User: My nanobody covers a strand and the neighbouring loops, one rich in proline, of a putative gamma-glutamylcyclotransferase from Pleosporales.

Target: MRISREAGDPDFITGYPNVPNLLCYMFFYGSLVDPDVICTIARLSDMPMVRPASITGFKMKMWGIYLALLPMPPQIPQTKSDEDKINGVLWKCTSEDQFRCLAEYETSAYTWCECDARHENEEEVKECVTFCWAGDAESRELVKGRFDVERWRRYFKASVTGKDD

Starting nanobody: QVQLVESGGGLVQAGGSLRLSCAASGFTVSGKNMYWYRQAPGKEREWVAAIYVGNGRTEYADSVKGRFTISRDNAKNTVYLQMNSLKPEDTAVYYCYVRYGGEYWGQGTQVTVSA

Here is the predicted structure of the unmutated complex.
């Protein structure tokens, strides 16, 4: 339960005065795309249902071996052909406790952002939440690269889920 | 109904300061990313500053970094743009912007910086 801040610290979960209705869809793009990881971290009793989806309006960087999203200001007028598309999954968060567990897993290196997601069938899901980089957008810790989800599963997933390979 | 109302614009000498306000209604500013854009005569509207949900991280266009500061007052449901060291190039109509299901703009407030 311990993280870089105390559980229940309003600055950690809300960090900021408004933690909106957290009974909403969350977009995952790193290790949390894996349903086993979601299940373990959010302490679910059943395997979660996730759906493939994508978001736009973010730059993608690496922090160590992990992805870090940086929101970008909307282009006006918006052009779809130039969008940086980020693939991931949507999962419906149904309790504040689930959100707190996920935020603790992401640590204080990440904070939450709003996003609009789109399923593979082009159905749009508005007012979703994702985790994004909490620090300076120009931090030297952020580098170019990509997240290798298969490598992460091979070497790190067991330490998170507590299961052998 | 989502509504944004800007105020605080005016005429100011180069090197001076102004503080713009964006009073929001129909939503809570702390729950949405909030933005300032500006439009100079004959130019396209350009992004100026952002304040993000979560930890309140801010971001600025290169042309205004170090001179402008975006902030919000959640009790007043208001977003601010503090503009210091103003230059004639900052002359524009300044707009507050939010995405809340759709795109919403204020009517804008004129800032004029004389040499």

Expert: Structures and binding effects here are computed, not measured, and may be mistaken. Numbering is sequential along each chain, without an antibody scheme.

User: What about Gly31 to Gln with Arg99 to Lys?

Expert: Gly31 in CDR1 grazes target Asn18 and Glu114; Arg99 in CDR3 rests against target Pro74. The mutant ranks higher and becomes the baseline. Gln31 hydrogen-bonds to the target backbone at Val19 and Asn21 and contacts Pro20, while Lys99 forms a salt bridge with target Asp116. Either mutation could be responsible.

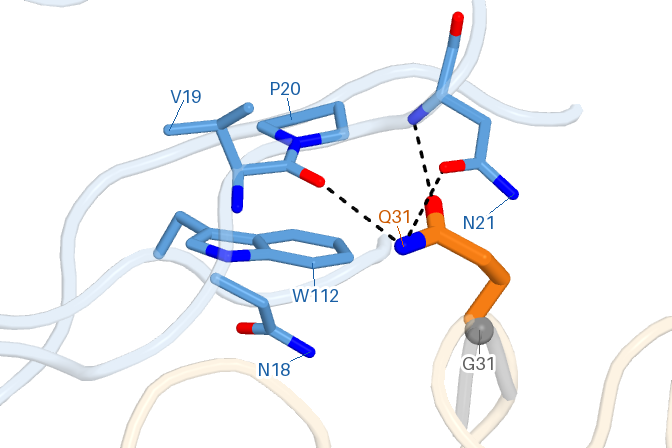
Gly31 to Gln near target Val19, Pro20 and Asn21, with the old residue gray, the new orange and the target blue. In every panel, a dashed line is a polar contact in that particular model; the description keeps to bonds found in a majority of the models.

User: Lys32 to Arg, Tyr35 to Leu and Val53 to Ile?

Expert: Lys32 pairs with target Glu114 and Glu127, Tyr35 meets target Pro73 and Pro74, and Val53 in CDR2 covers target Trp112 and Cys113. This is a far poorer predicted binder, with no reliable pose to explain why.

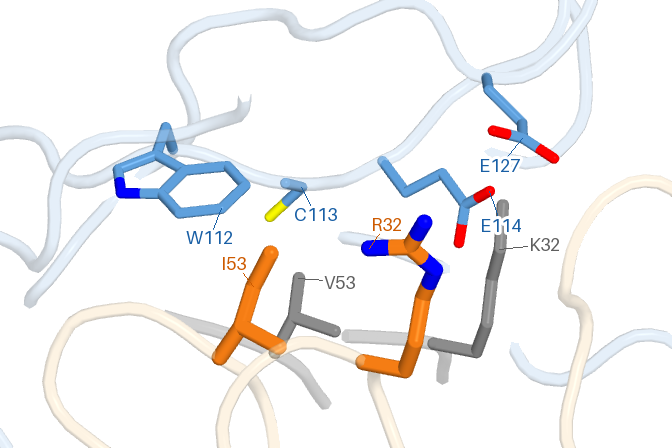
Val53 to Ile and Lys32 to Arg near target Trp112, Glu114 and Glu127.

User: Lys32 to His, Arg57 to Pro and Tyr100 to Trp?

Expert: Lys32 has its salt bridges, Arg57 skims the target around Ala134, and Tyr100 leans on target Glu127. The mutant ranks far lower and cannot be placed confidently. Lost charge or a proline-constrained CDR2 might contribute.

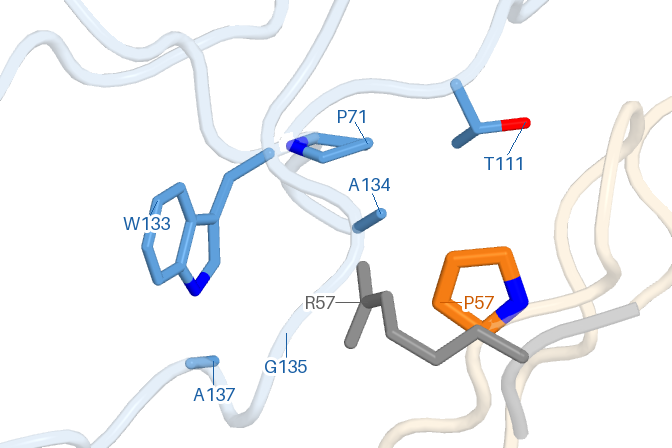
Arg57 to Pro near target Trp133, Ala134 and Gly135.

User: Asn33 to Gly with Tyr97 to Lys?

Expert: Asn33 hydrogen-bonds to target Glu114 through backbone and side chain; Tyr97 lies against target Pro74. A much poorer predicted binder results. Its pose is uncertain, but both side chains may have been useful supports.

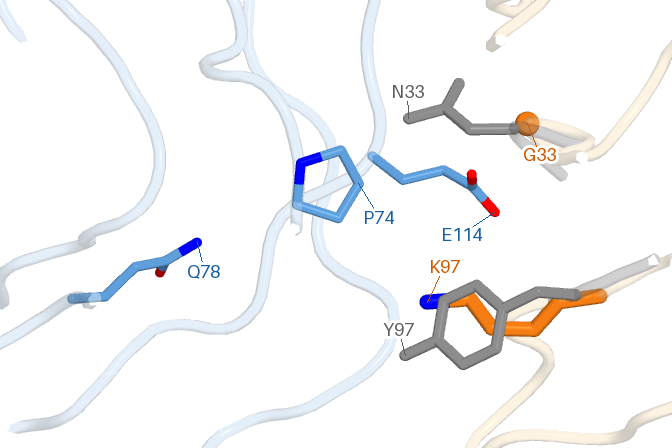
Asn33 to Gly and Tyr97 to Lys near target Pro74 and Glu114.

User: Val53 to Phe alone?

Expert: Val53 sits on the target strand at Trp112 and Cys113. The mutant ranks lower. Phe53 also reaches target Asn18 and Glu114, but binder Asn33 loses its backbone bond and packing with Glu114, suggesting that the ring crowds it.

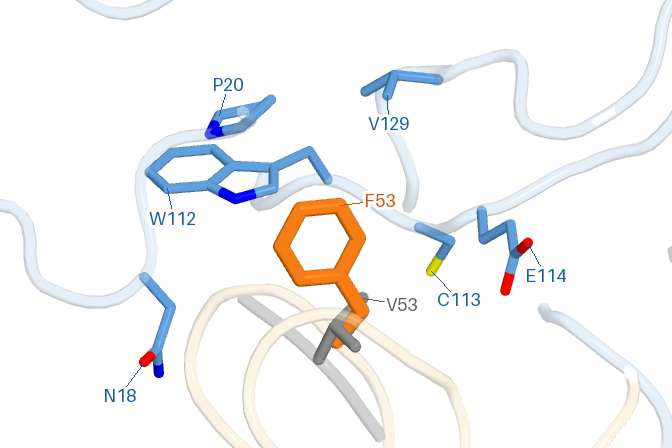
Val53 to Phe near target Asn18, Trp112 and Glu114.

User: Gln31 to Ser, Val53 to Ile and Tyr97 to Met?

Expert: Gln31 bonds to target Val19 and Asn21, Val53 covers the strand, and Tyr97 meets target Pro74. This predicted binder is poorer. Met97 keeps that contact and Ile53 adds target Glu114, but Ser31 seems too short for glutamine's bonds, and binder Asn33 again loses its backbone bond.

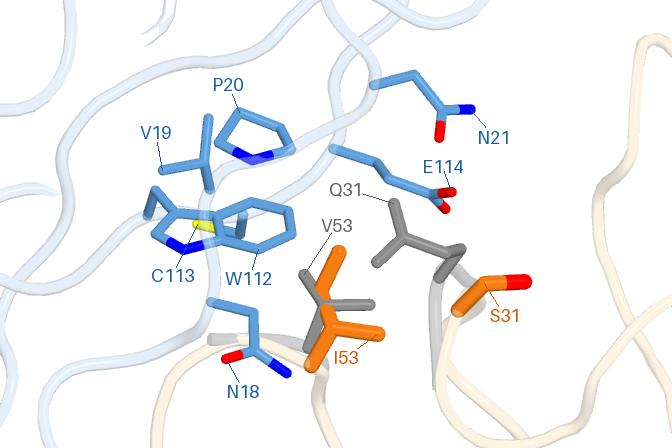
Val53 to Ile and Gln31 to Ser near target Asn21, Trp112 and Glu114.

User: Gln31 to Leu with Gly101 to Ile?

Expert: Gln31 holds the target's Val19 loop, and Gly101's backbone bonds to target Lys126. The pair ranks lower. Both replacements only brush the target, so lost hydrogen bonds are a likely cause.

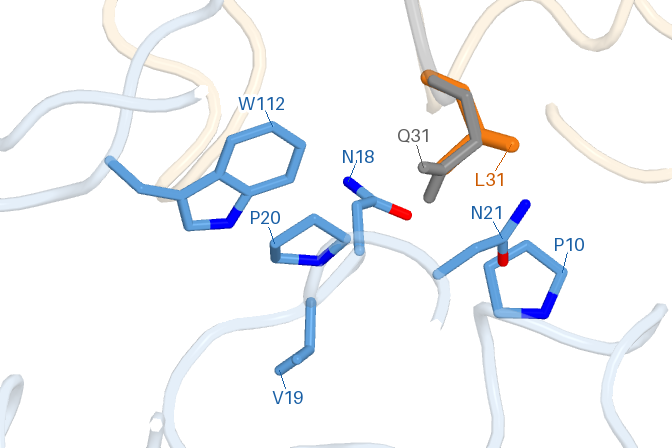
Gln31 to Leu near target Asn18, Val19 and Asn21.

User: Ser30 to Thr, Lys32 to Tyr and Asn33 to Tyr?

Expert: Ser30 has no steady contact; the other two engage target Glu114. The mutant ranks far lower, without a dependable pose. Two bulky rings may suit this acidic spot poorly.

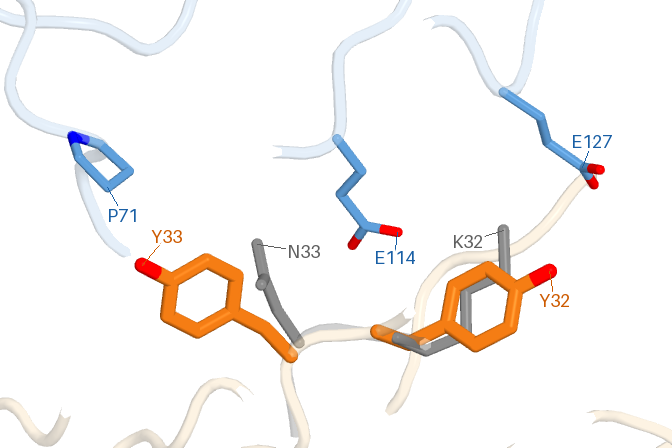
Asn33 to Tyr and Lys32 to Tyr, overlaid on the earlier pose, near target Glu114 and Glu127.

User: Ser30 to Arg with Tyr52 to Phe?

Expert: Ser30 is free, while Tyr52 in CDR2 rests on target Pro71. This makes a poorer predicted binder. Arg30 grazes target Pro17 and Phe52 keeps the proline contact, so the contacts offer little explanation.

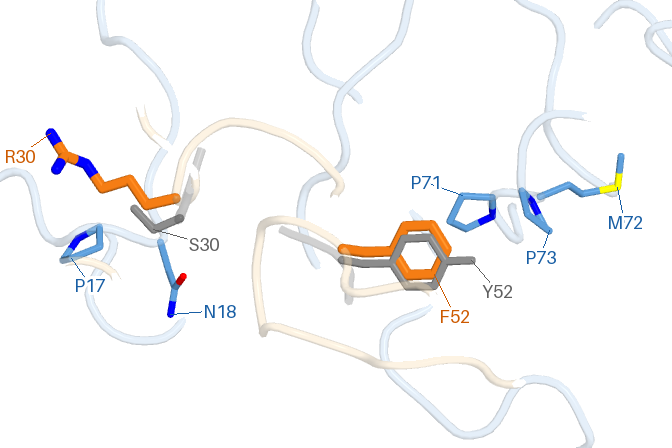
Ser30 to Arg and Tyr52 to Phe near target Pro17 and Pro71.

User: Lys32 to Tyr with Tyr52 to Trp?

Expert: Lys32 bridges the two target glutamates, and Tyr52 touches target Pro71. The mutant ranks lower. Trp52 spreads across target Pro71, Met72 and Pro73, but Tyr32 merely lies against target Glu114. Losing the salt bridges probably outweighs the added packing.

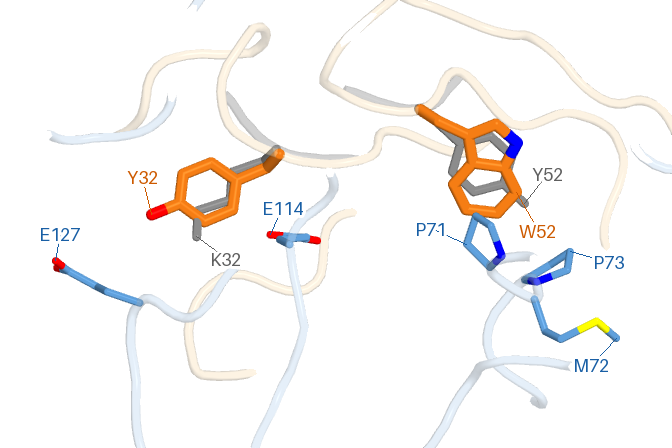
Tyr52 to Trp and Lys32 to Tyr near target Pro71, Pro73 and Glu114.

User: Tyr52 to Trp, Tyr100 to Gly and Gly101 to Lys?

Expert: The old residues contact target Pro71, Glu127 and Lys126, respectively. This is a better predicted binder, and all three mutations join the baseline. Trp52 again spans target Pro71 through Pro73, Gly100 makes little contact, and Lys101's backbone bonds to target Glu127. The broader ring plausibly suits the nonpolar loop, though its effect is not isolated.

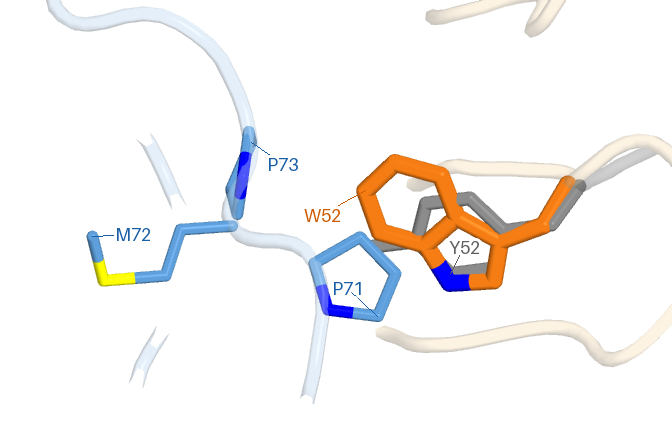
Tyr52 to Trp near target Pro71, Met72 and Pro73.

User: Ser30 to Asn with Gly100 to Arg?

Expert: Ser30 now skims target Asn18, and Gly100 skims target Lys126 and Glu127. The ranking is essentially unchanged, so the baseline stays. Asn30 gains a backbone bond to target Asn18 and Arg100 hardly reaches target Glu127; these contacts apparently add little.

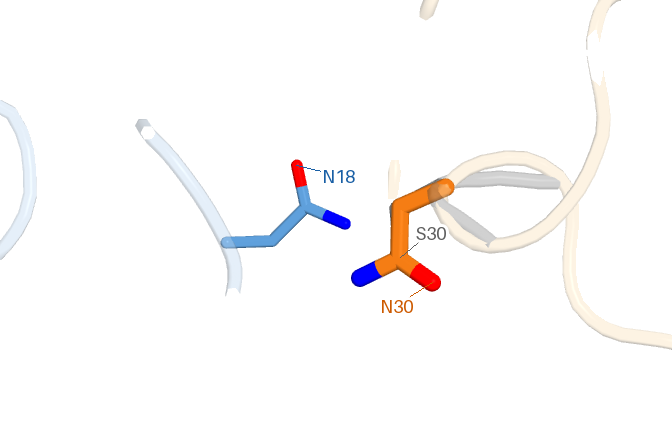
Ser30 to Asn near target Asn18.

User: Ser30 to Leu, Asn33 to Asp and Gly54 to Asn?

Expert: Ser30 grazes target Asn18, Asn33 bonds to target Glu114, and Gly54 lightly touches target Thr111 and Trp112. The combination ranks far lower. Asn54 bonds to target Trp133's backbone, but Asp33 disengages and binder Gln31 loses its loop bonds. Repulsion between Asp33 and the glutamate is one plausible cause.

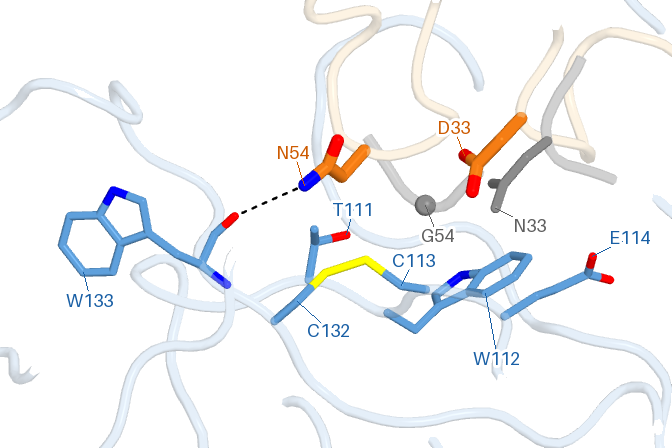
Gly54 to Asn and Asn33 to Asp near target Thr111, Glu114 and Trp133.

User: Gly54 to Glu alone?

Expert: Gly54 lies beside target Thr111 and Trp112. The mutant is a far poorer predicted binder. No trustworthy pose emerges; there may be too little room for a side chain.

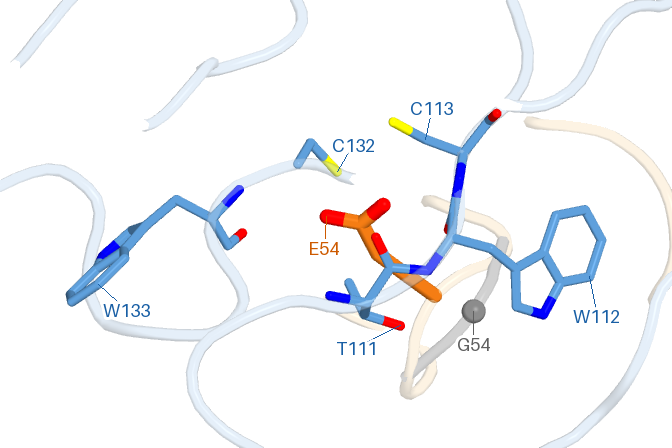
Gly54 to Glu, overlaid on the earlier pose, near target Thr111 and Trp112.

User: Val53 to Ile by itself?

Expert: Val53 still covers target Trp112 and Cys113. Isoleucine ranks lower. It adds contact with target Glu114 while binder Gln31 leaves target Pro20. That explains little, though even one extra carbon may disturb the fit.

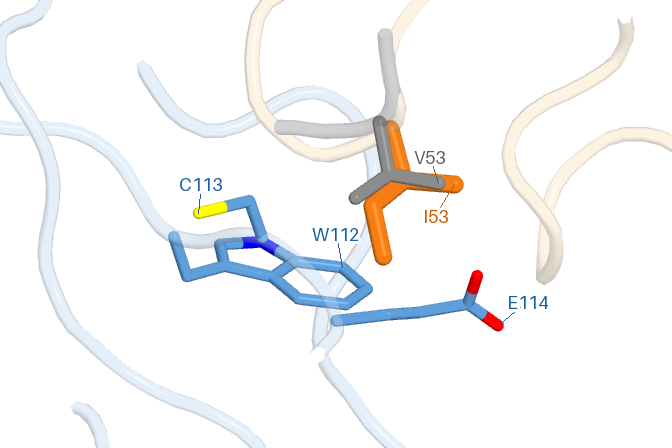
Val53 to Ile near target Trp112, Cys113 and Glu114.

User: Asn33 to Ser?

Expert: Asn33 touches and hydrogen-bonds to target Glu114. Serine gives a better predicted binder and enters the baseline. It keeps the bonds, binder Val53 reaches Glu114, and binder Gly54 gains a backbone-to-backbone bond with target Trp112. Some contacts go, including binder Lys32's salt bridge to Glu114, but the smaller residue may let CDR2 settle against the strand.

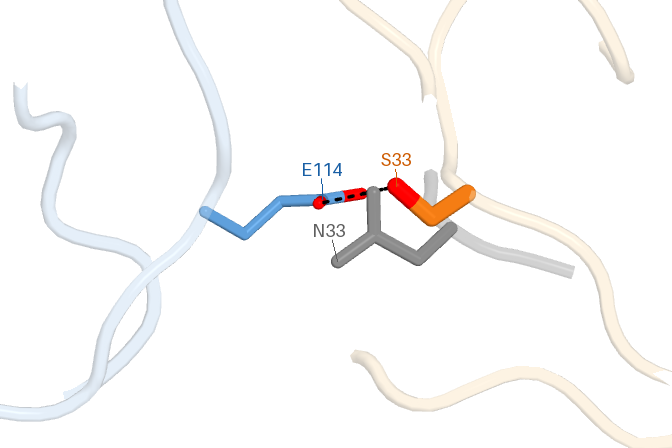
Asn33 to Ser near target Glu114.

User: Gly54 to Thr?

Expert: Gly54 now has that backbone bond to target Trp112. The mutant ranks much lower. Thr54 bonds to target Thr111 and Trp112, but binder Asn55 loses target Thr111 and Ala134, and binder Lys101 loses its bond to target Glu127. The side chain seems to displace other contacts.

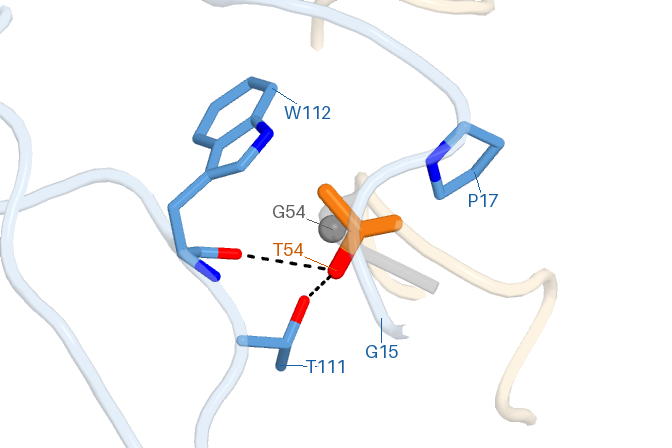
Gly54 to Thr near target Thr111 and Trp112.

User: Ser30 to His with Val53 to Arg?

Expert: Ser30 brushes target Asn18; Val53 spans target Trp112 through Glu114. This predicted binder is far poorer. His30 grazes target Asp11 and Arg53 forms a salt bridge with Glu114, but binder Gly54 loses its backbone bond. Arginine's bulk probably unseats CDR2.

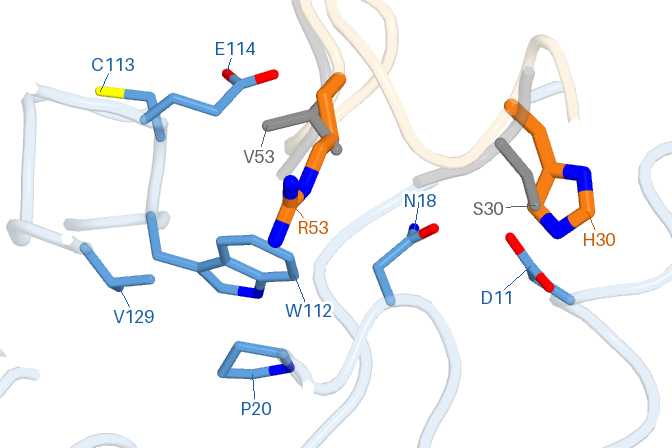
Val53 to Arg and Ser30 to His near target Asp11, Trp112 and Glu114.

User: Which design ranks highest overall?

Expert: The baseline carrying Gln31, Ser33, Trp52, Lys99, Gly100 and Lys101. It is a far better predicted binder than the start, with a confidently modelled interface.

Final nanobody: QVQLVESGGGLVQAGGSLRLSCAASGFTVSQKSMYWYRQAPGKEREWVAAIWVGNGRTEYADSVKGRFTISRDNAKNTVYLQMNSLKPEDTAVYYCYVKGKGEYWGQGTQVTVSA

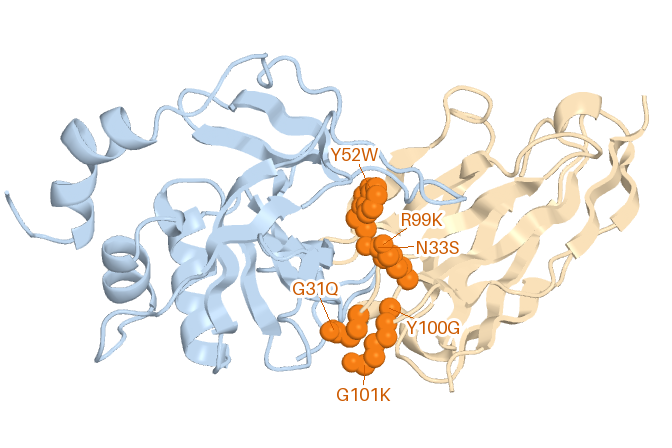
The final complex, with the target pale blue, the binder pale orange and changed side chains as orange spheres.

User: What does this target want from a binder?

Expert: The predictions favor a close fit along the target strand: small, polar Ser33 bonding to target Glu114, compact Val53, and Gly54 backbone-bonded to target Trp112. Around these, Gln31 bonds to target Asn21's backbone, and Lys32 and Lys99 pair with target Glu127 and Asp116. Binder aromatics Tyr35, Tyr37, Trp47, Trp52, Tyr97 and Trp105 cover the target from Pro71 to Ile76.

Single mutants support the choices at binder positions 33, 53 and 54; the rest relies on combined mutations and modelled contacts. The predictions disfavor enlarging Val53 or Gly54 and, less certainly, replacing Gln31 or Lys32 or putting an acid or ring at position 33. An added contact can cost more than it gains when it displaces its neighbours.